Engineer: An arginine stands out among the nonpolar side chains of a helix on our target, an ABM domain-containing protein from Chloroflexota. The binder is a nanobody, numbered sequentially rather than by an antibody scheme.

Target: MIAVIVKFQVKDEVKKQLANVDVARKHIQKVVEGCRNIPGLREKFFIMDPETYAQGAMLIWESREQFEEYMKSEEYQETVLDICEGDPSVEVYVHTANLIDGVLI

Starting binder: QVQLVESGGGLVQAGGSLRLSCAASGSTISTYTMGWYRQAPGKERELVAAINTDGSTDYADSVKGRFTISRDNAKNTVYLQMNSLKPEDTAVYYCNFFFFDPRYIFFNYEDYWGKGTPVTVSS

Computed backbone of the complex, before any changes:
Amino acid sequence: MIAVIVKFQVKDEVKKQLANVDVARKHIQKVVEGCRNIPGLREKFFIMDPETYAQGAMLIWESREQFEEYMKSEEYQETVLDICEGDPSVEVYVHTANLIDGVLI
Amino acid sequence: QVQLVESGGGLVQAGGSLRLSCAASGSTISTYTMGWYRQAPGKERELVAAINTDGSTDYADSVKGRFTISRDNAKNTVYLQMNSLKPEDTAVYYCNFFFFDPRYIFFNYEDYWGKGTPVTVSS
Repeated sequence: MIAVIVKFQVKDEVKKQLANVDVARKHIQKVVEGCRNIPGLREKFFIMDPETYAQGAMLIWESREQFEEYMKSEEYQETVLDICEGDPSVEVYVHTANLIDGVLI
Repeated sequence: QVQLVESGGGLVQAGGSLRLSCAASGSTISTYTMGWYRQAPGKERELVAAINTDGSTDYADSVKGRFTISRDNAKNTVYLQMNSLKPEDTAVYYCNFFFFDPRYIFFNYEDYWGKGTPVTVSS
């Protein structure tokens, strides 16, 4: 399994559009629906940098190939590439273990 | 959990007036954008009026000059004054409390809906 960290800044024009309630609600719905039924995605932790407001996620994937296929998907295009300023930061690691409530899994 | 209860709906003749109320429990209303939506049979739910946290208001073109949204923070209540009612205003009216901070585009939002209050405008 692999662990991936994706981080990006949101375009200023996108932030301004999200001030509208109807736009914000549609954006939230798109993000929620885009998280469903992604092949090989085991876990996704939504994260934000409180100093810079960079948005992102920590992801656990079954394989690197499935993550690379996701990066070509319409979901990644719409929820990351279309809204990010510049290029997103993508870091890939080998995921070795979880410690959950003091228990190694 | 925030709960929203609408009241003030009913049957009214064209040209008449109604005042809808939406009482909130479980949180203070000052942190939300508050709105009234309506849905006629076979149609999509549409925005009627909204009042933002700063007090600015937005209205659908079809209701401008006839409807007024307001709030009373002390009573935890938002109102919709509906004047010069038309048969086309017949719908179920829903109260909505929405919070979204665009600095947190993932899941830092709140979206609460009432059960709706029916309004029928007869000719």

Analyst: The structures and binding outcomes here are all a model's predictions, with nothing measured. Each trial modifies the best design so far, the parent.

Engineer: What does arginine in place of Phe107, in the binder's CDR3, do?

Analyst: The starting design has no reliable placement on the target, so Phe107 has no assignable contacts. The variant is predicted to bind worse. It also lacks a dependable pose, leaving the reason open.

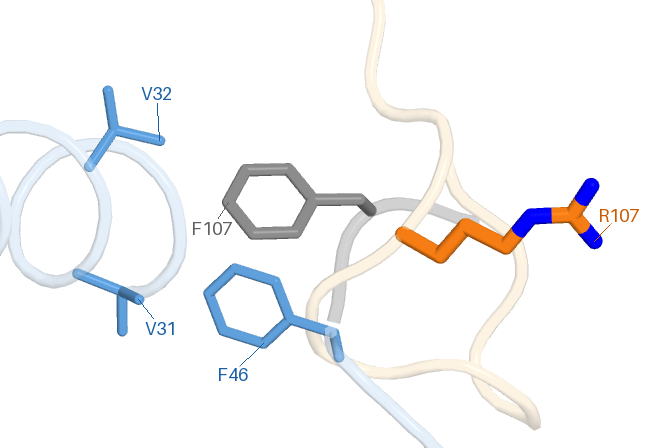
Arginine (orange) in place of Phe107 (gray), with target Val31, Val32 and Phe46 (blue). Only one of the repeated predictions is pictured each time, with dashes for its possible hydrogen bonds; the discussion ignores those that don't recur across predictions.

Engineer: And glycine in place of Asn96, at the base of CDR3?

Analyst: Asn96 has no known partners in this parent. The mutation is computed to be unfavorable. Glycine might loosen the loop, but there is no trustworthy pose to support that.

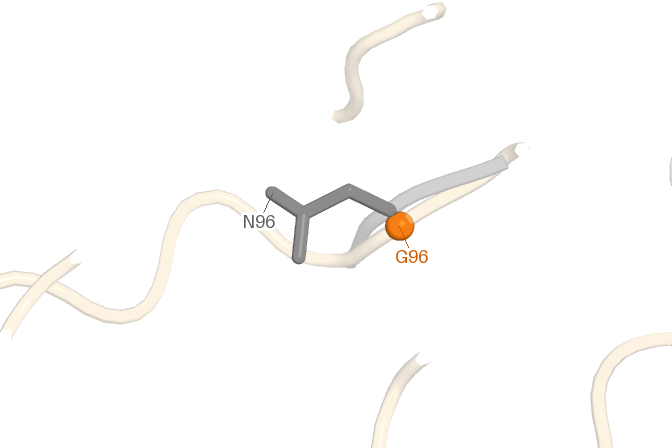
Glycine in place of Asn96, overlaid, with no target residue near enough to draw.

Engineer: What about arginine in place of Thr33, in CDR1?

Analyst: The threonine's contacts are equally uncertain. The variant comes out about level in the prediction, still without a settled pose, and the starting design remains the parent.

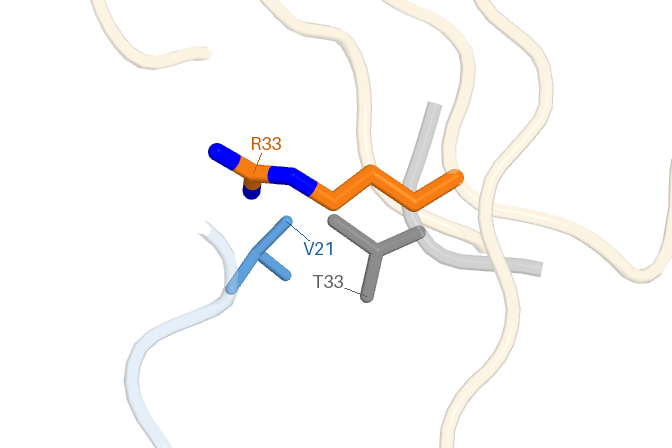
Arginine in place of Thr33, with target Val21.

Engineer: Within CDR3, tyrosine in place of Phe100 and isoleucine in place of Phe106?

Analyst: Neither phenylalanine has defined contacts. The pair is predicted to bind better and becomes the parent. A pose emerges: Tyr100 hydrogen-bonds to the target backbone at Leu18 and Ala19 and rests against Ala19 and Ala24, while Ile106 nestles among target Ile28, Val31 and Phe46. The added hydroxyl may anchor the loop, and a branched side chain may fit that nonpolar patch better than a ring, but their contributions cannot be separated.

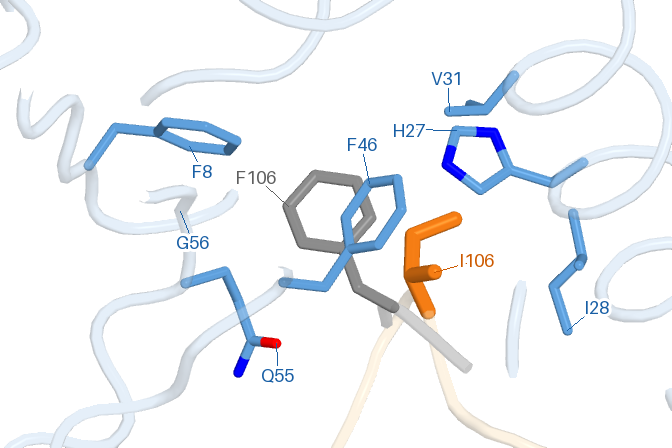
Isoleucine in place of Phe106, with target residues including Ile28, Val31 and Phe46.

Engineer: How about arginine in place of Phe99 and valine in place of Phe107?

Analyst: Phe99 has no consistent target contact, and Phe107 leans on target Ile28. This variant comes out far behind in the prediction and loses its reliable pose. Removing both rings may disturb this parent's loop shape.

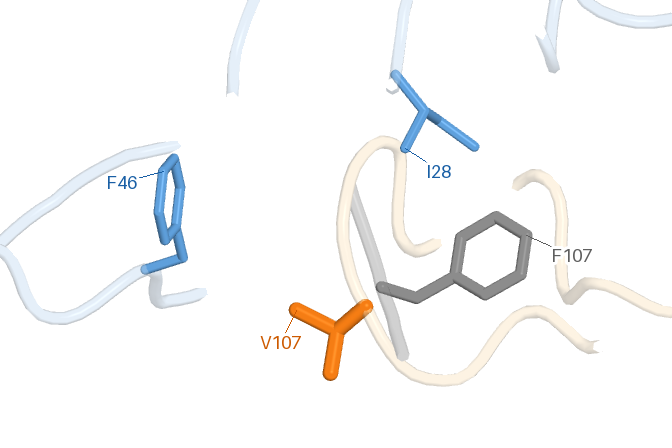
Valine in place of Phe107, with target Ile28 and Phe46.

Engineer: Glutamine in place of Arg103, valine in place of Ile106 and leucine in place of Asp111?

Analyst: Arg103 lies against target Tyr53 and makes a backbone hydrogen bond to target Gln55. Ile106 occupies the nonpolar patch, and Asp111, also in CDR3, forms a salt bridge with the target's helical arginine, Arg25. The combination is computed to be strongly unfavorable, with no dependable pose. Losing the charge pair and shortening the side chain in the patch could both contribute.

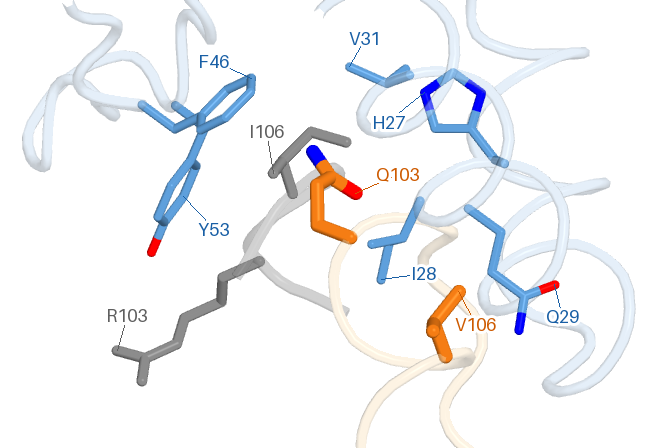
Valine in place of Ile106 and glutamine in place of Arg103, overlaid on the parent's pose, with target Ile28, Phe46 and Tyr53.

Engineer: Take glycine in place of Asp58, methionine in place of Phe98 and glycine in place of Arg103.

Analyst: Asp58, in CDR2, grazes target Asn20. In CDR3, Phe98 covers target Val21 and Arg25, and Arg103 meets target Tyr53 and Gln55. The variant is predicted to bind much worse and cannot be placed reliably. Glycine may make CDR3 too flexible, among other possibilities.

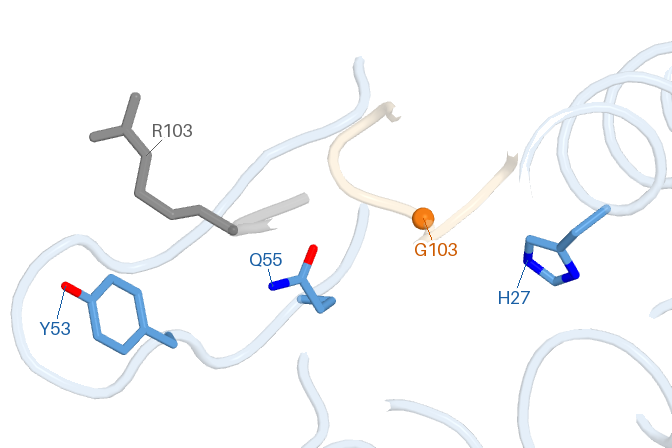
Glycine in place of Arg103, overlaid on the parent's pose, with target His27, Tyr53 and Gln55.

Engineer: What of glutamine in place of Asp58 with tryptophan in place of Arg103?

Analyst: Again the aspartate only brushes target Asn20, while the arginine engages target Tyr53 and Gln55. In the prediction, this pair comes out far behind, its pose uncertain. Arg103 is the likelier loss given its fuller contact, though it is not isolated.

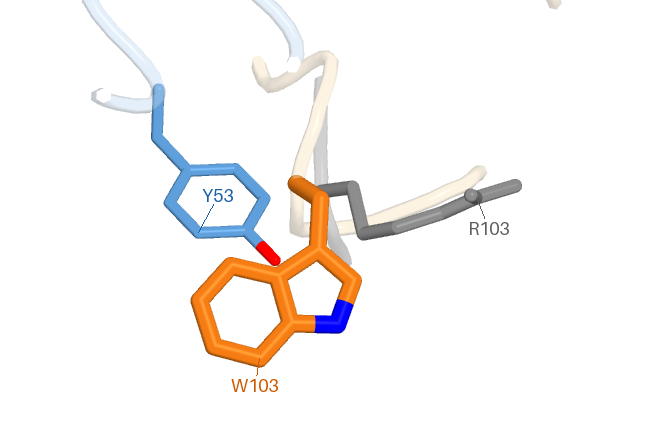
Tryptophan in place of Arg103, with target Tyr53.

Engineer: And tyrosine in place of Phe98, tyrosine in place of Arg103 and tryptophan in place of Phe107?

Analyst: On the target, Phe98 touches Val21 and Arg25, Arg103 touches Tyr53 and Gln55, and Phe107 touches Ile28. Together the mutations are computed to be highly unfavorable. No clear pose survives, perhaps because the bulkier rings crowd the helix.

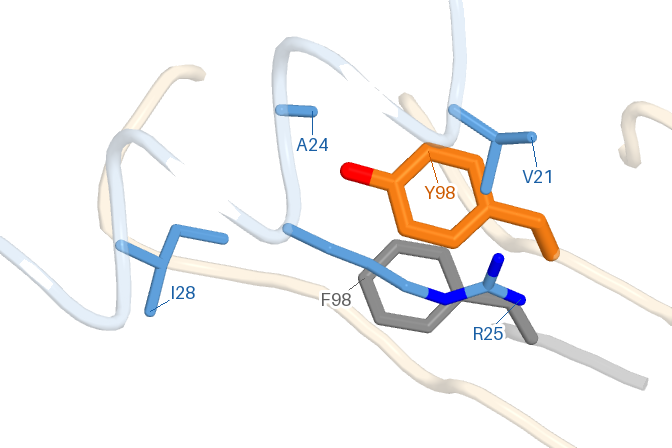
Tyrosine in place of Phe98, with target Val21, Ala24, Arg25 and Ile28.

Engineer: What about threonine in place of Phe98, arginine in place of Phe99 and leucine in place of Ile105?

Analyst: Phe98 rests on target Val21 and Arg25, and Phe99 has no steady partner. Ile105 contacts target Phe8, Val10, Leu18 and Gln55, with a backbone hydrogen bond to that glutamine. The variant comes out ahead in the prediction, and all three mutations carry forward.

Thr98 keeps the Val21 contact and hydrogen-bonds to Arg25, while Arg99 still has no steady partner. Leu105 retains the backbone bond and sits against target Phe8, His27, Gln55 and Ile83. Binder Tyr109 gains contact with Arg25, although Tyr100 loses its Leu18 bond and Ala19 packing. A small hydroxyl side chain may suit Arg25 better than a ring, but the credit could lie with any of the three.

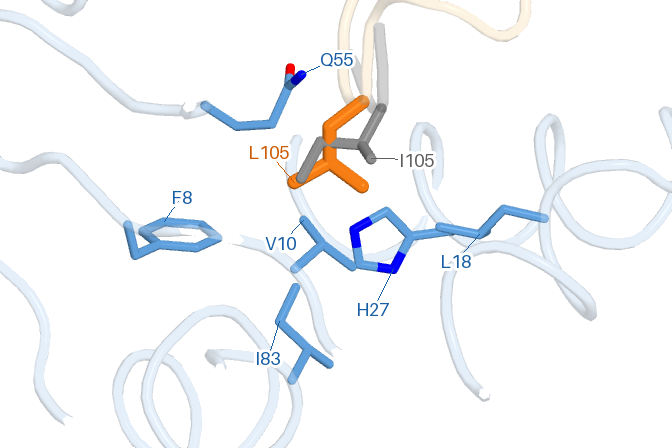
Leucine in place of Ile105, with target residues including Phe8, His27, Gln55 and Ile83.

Engineer: Leucine in place of Asn96, tryptophan in place of Tyr100 and histidine in place of Tyr104?

Analyst: Asn96 hydrogen-bonds to target Arg25. Tyr100 bonds to the target's Ala19 backbone and touches its Val21, and Tyr104 lies on target Met48. This design is predicted to bind worse.

The pose shifts. Leu96 meets Val21, Trp100 bonds to the target's Leu18 backbone and covers its Val21, Ala24 and Ile28, and His104 adds target Tyr53 and Gln55. Framework Tyr37 moves to Val21, and framework Arg45 pairs with target Asp22. However, binder positions 37, 96 and 98 all lose their hydrogen bonds to Arg25, and Leu105 leaves target Phe8, which plausibly outweighs the gains.

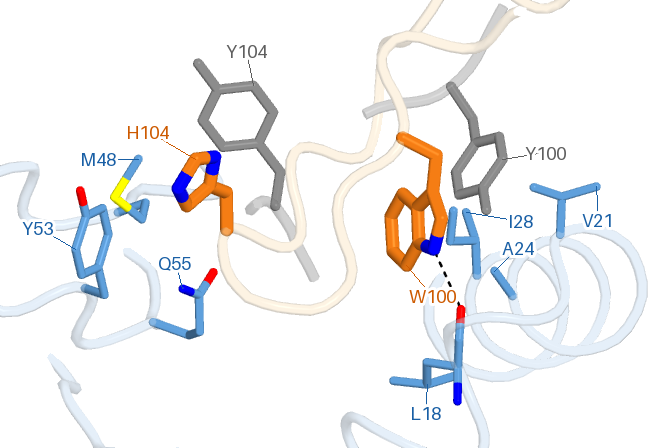
Tryptophan in place of Tyr100 and histidine in place of Tyr104, with target Leu18, Val21, Met48 and Tyr53.

Engineer: How does aspartate in place of Thr98 fare with leucine in place of Arg103?

Analyst: Thr98 engages target Val21 and Arg25, and Arg103 target Tyr53 and Gln55. The pair is computed to be very unfavorable, leaving no credible pose. An acid near Arg25 sounds complementary, but burying its charge beside Val21 may be costly, as may losing Arg103.

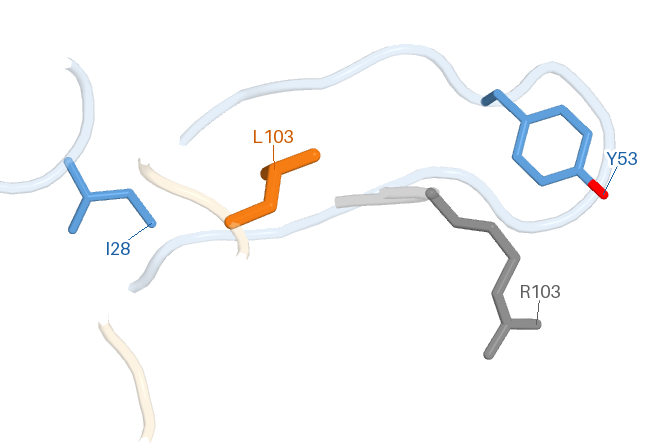
Leucine in place of Arg103, overlaid on the parent's pose, with target Ile28 and Tyr53.

Engineer: Glutamate in place of Thr98, methionine in place of Tyr100 and asparagine in place of Ile106?

Analyst: Thr98 bonds to target Arg25 and Tyr100 to target Ala19, while Ile106 sits among target Ile28, Val31 and Phe46. The result is predicted to bind far worse, with no settled placement. One likely problem is that asparagine's polar amide suits those greasy neighbors poorly.

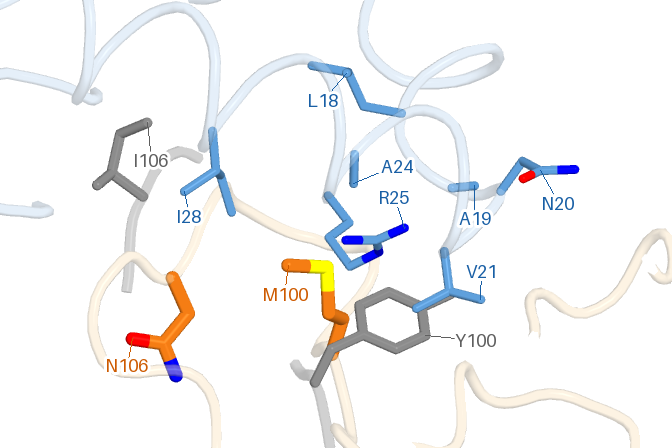
Methionine in place of Tyr100 and asparagine in place of Ile106, with target Ala19, Val21, Arg25 and Ile28.

Engineer: Consider glutamine in place of Thr98, tyrosine in place of Ile106 and leucine in place of Phe107.

Analyst: Thr98 holds target Arg25, Ile106 fills the nonpolar patch, and Phe107 now only skims target Ile28. The variant comes out far behind in the prediction. Its pose is unreliable, so crowding by the tyrosine or glutamine is only a guess.

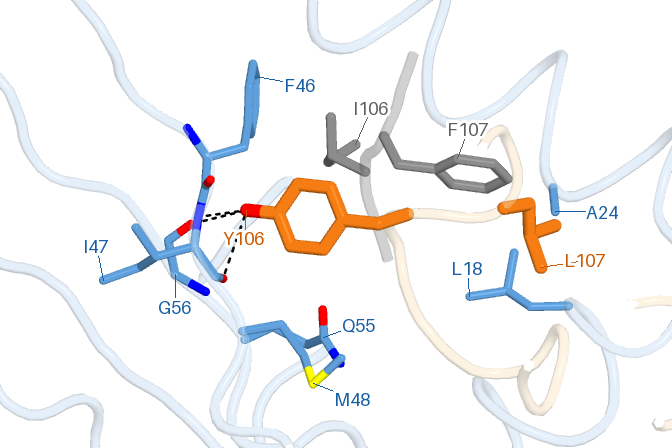
Tyrosine in place of Ile106 and leucine in place of Phe107, with target Phe46, Met48 and Gln55.

Engineer: And tryptophan in place of Thr98, phenylalanine in place of Tyr104 and leucine in place of Ile106?

Analyst: Their target partners are Val21 and Arg25 for Thr98, Met48 for Tyr104, and the nonpolar patch for Ile106. These mutations are computed to be strongly unfavorable, and the pose becomes indeterminate. Tryptophan is the most drastic change, but the subtler two could also matter.

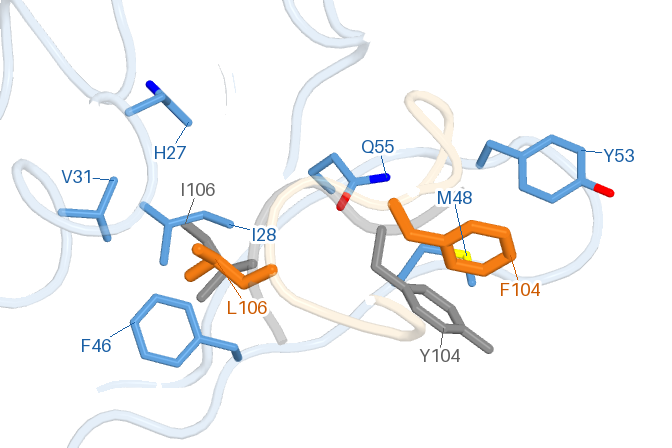
Leucine in place of Ile106 and phenylalanine in place of Tyr104, with target Ile28, Val31, Phe46 and Met48.

Engineer: What does arginine in place of Asp111 do alone?

Analyst: Asp111 makes the salt bridge to target Arg25. With this one mutation, the nanobody is predicted to bind much worse and has no dependable pose. The likely cause is that an attractive charge pair becomes a repulsive one.

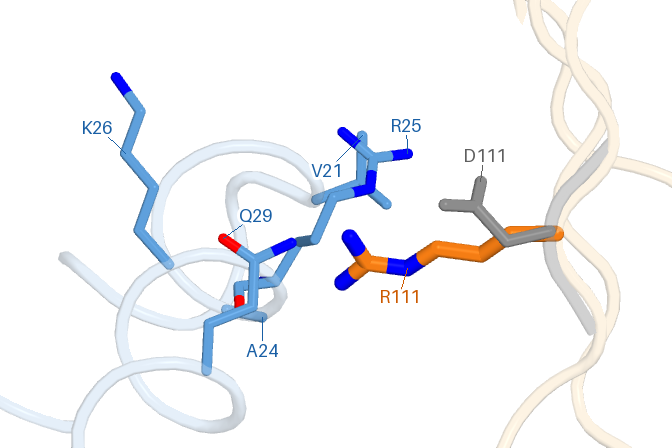
Arginine in place of Asp111, overlaid on the parent's pose, with target Arg25, Lys26 and Gln29.

Engineer: Leucine in place of Tyr100, glutamine in place of Leu105 and valine in place of Ile106?

Analyst: Tyr100 contacts target Ala19 and Val21, Leu105 target Phe8, His27, Gln55 and Ile83, and Ile106 the nonpolar patch. In the prediction this design comes out far behind, without a clear placement. A polar residue beside a shortened one probably weakens the loop's hydrophobic contact.

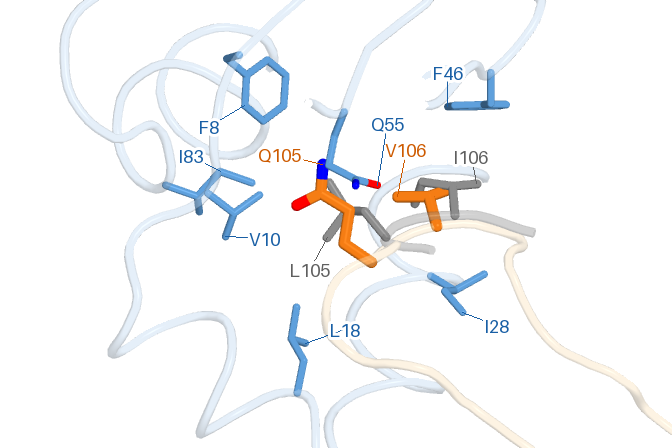
Glutamine in place of Leu105 and valine in place of Ile106, with target Phe8, Ile28, Phe46 and Gln55.

Engineer: What does valine in place of Phe107 do alone?

Analyst: Phe107 makes only glancing contact with target Ile28. The variant is predicted to bind far better and becomes the parent. Val107 touches Ile28 just as lightly. Binder Tyr37 gains contact with target Asp22, while Tyr100 loses target Ala19 and Val21, and Leu105 loses target Ile83. These contacts do not explain the gain.

The same valine accompanies Arg99 in an earlier trial that comes out far behind, with Phe98 and Ile105 still present. Its effect therefore appears to depend on the surrounding loop.

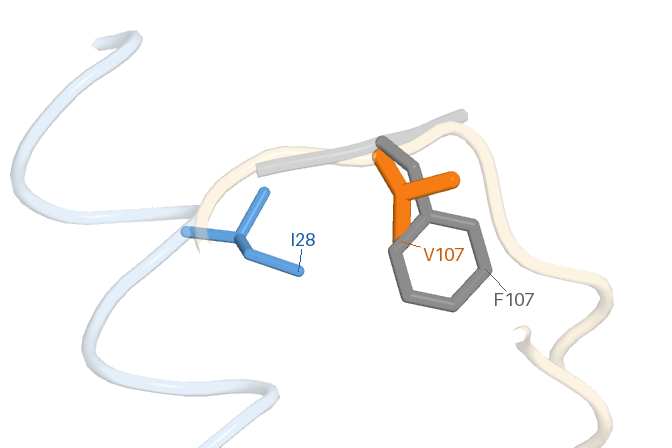
Valine in place of Phe107, with target Ile28.

Engineer: Which design is best overall?

Analyst: That one, which is predicted to bind far better than the start and has a confidently modelled interface. It carries Thr98, Arg99, Tyr100, Leu105, Ile106 and Val107.

Final binder: QVQLVESGGGLVQAGGSLRLSCAASGSTISTYTMGWYRQAPGKERELVAAINTDGSTDYADSVKGRFTISRDNAKNTVYLQMNSLKPEDTAVYYCNFTRYDPRYLIVNYEDYWGKGTPVTVSS

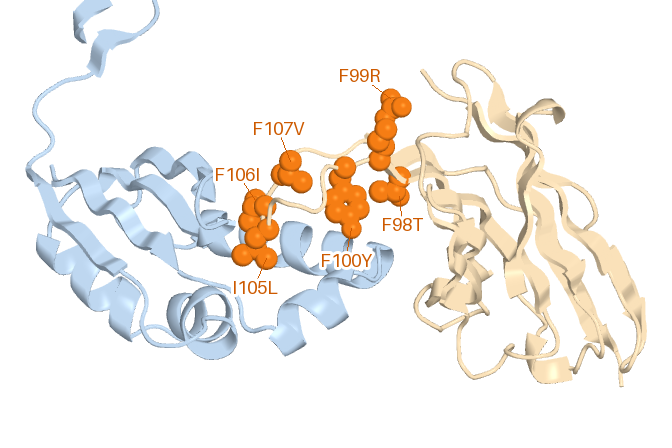
The whole final complex, with the target pale blue, the binder pale orange and side chains that differ from the start as orange spheres.

Engineer: So what does this target want from a binder?

Analyst: The predictions favor surrounding target Arg25 with polar partners: an acid at binder position 111 and hydrogen bonds from Tyr37, Asn96 and a small Thr98, with Tyr109 lying alongside. They also favor aliphatic side chains on the nonpolar surface, with Leu105 against target Phe8 and His27, and Ile106 against target Ile28, Val31 and Phe46. Tyr104 covers target Met48, while Arg103 and Leu105 make backbone hydrogen bonds to target Gln55. In this loop, valine is preferred to phenylalanine at 107.

The clearest thing to avoid is a positive charge at 111. Variants that replace Arg103 or Ile106, or put acidic or larger residues in place of Thr98, also come out far behind in the prediction, though each carries other mutations, so those warnings are less certain.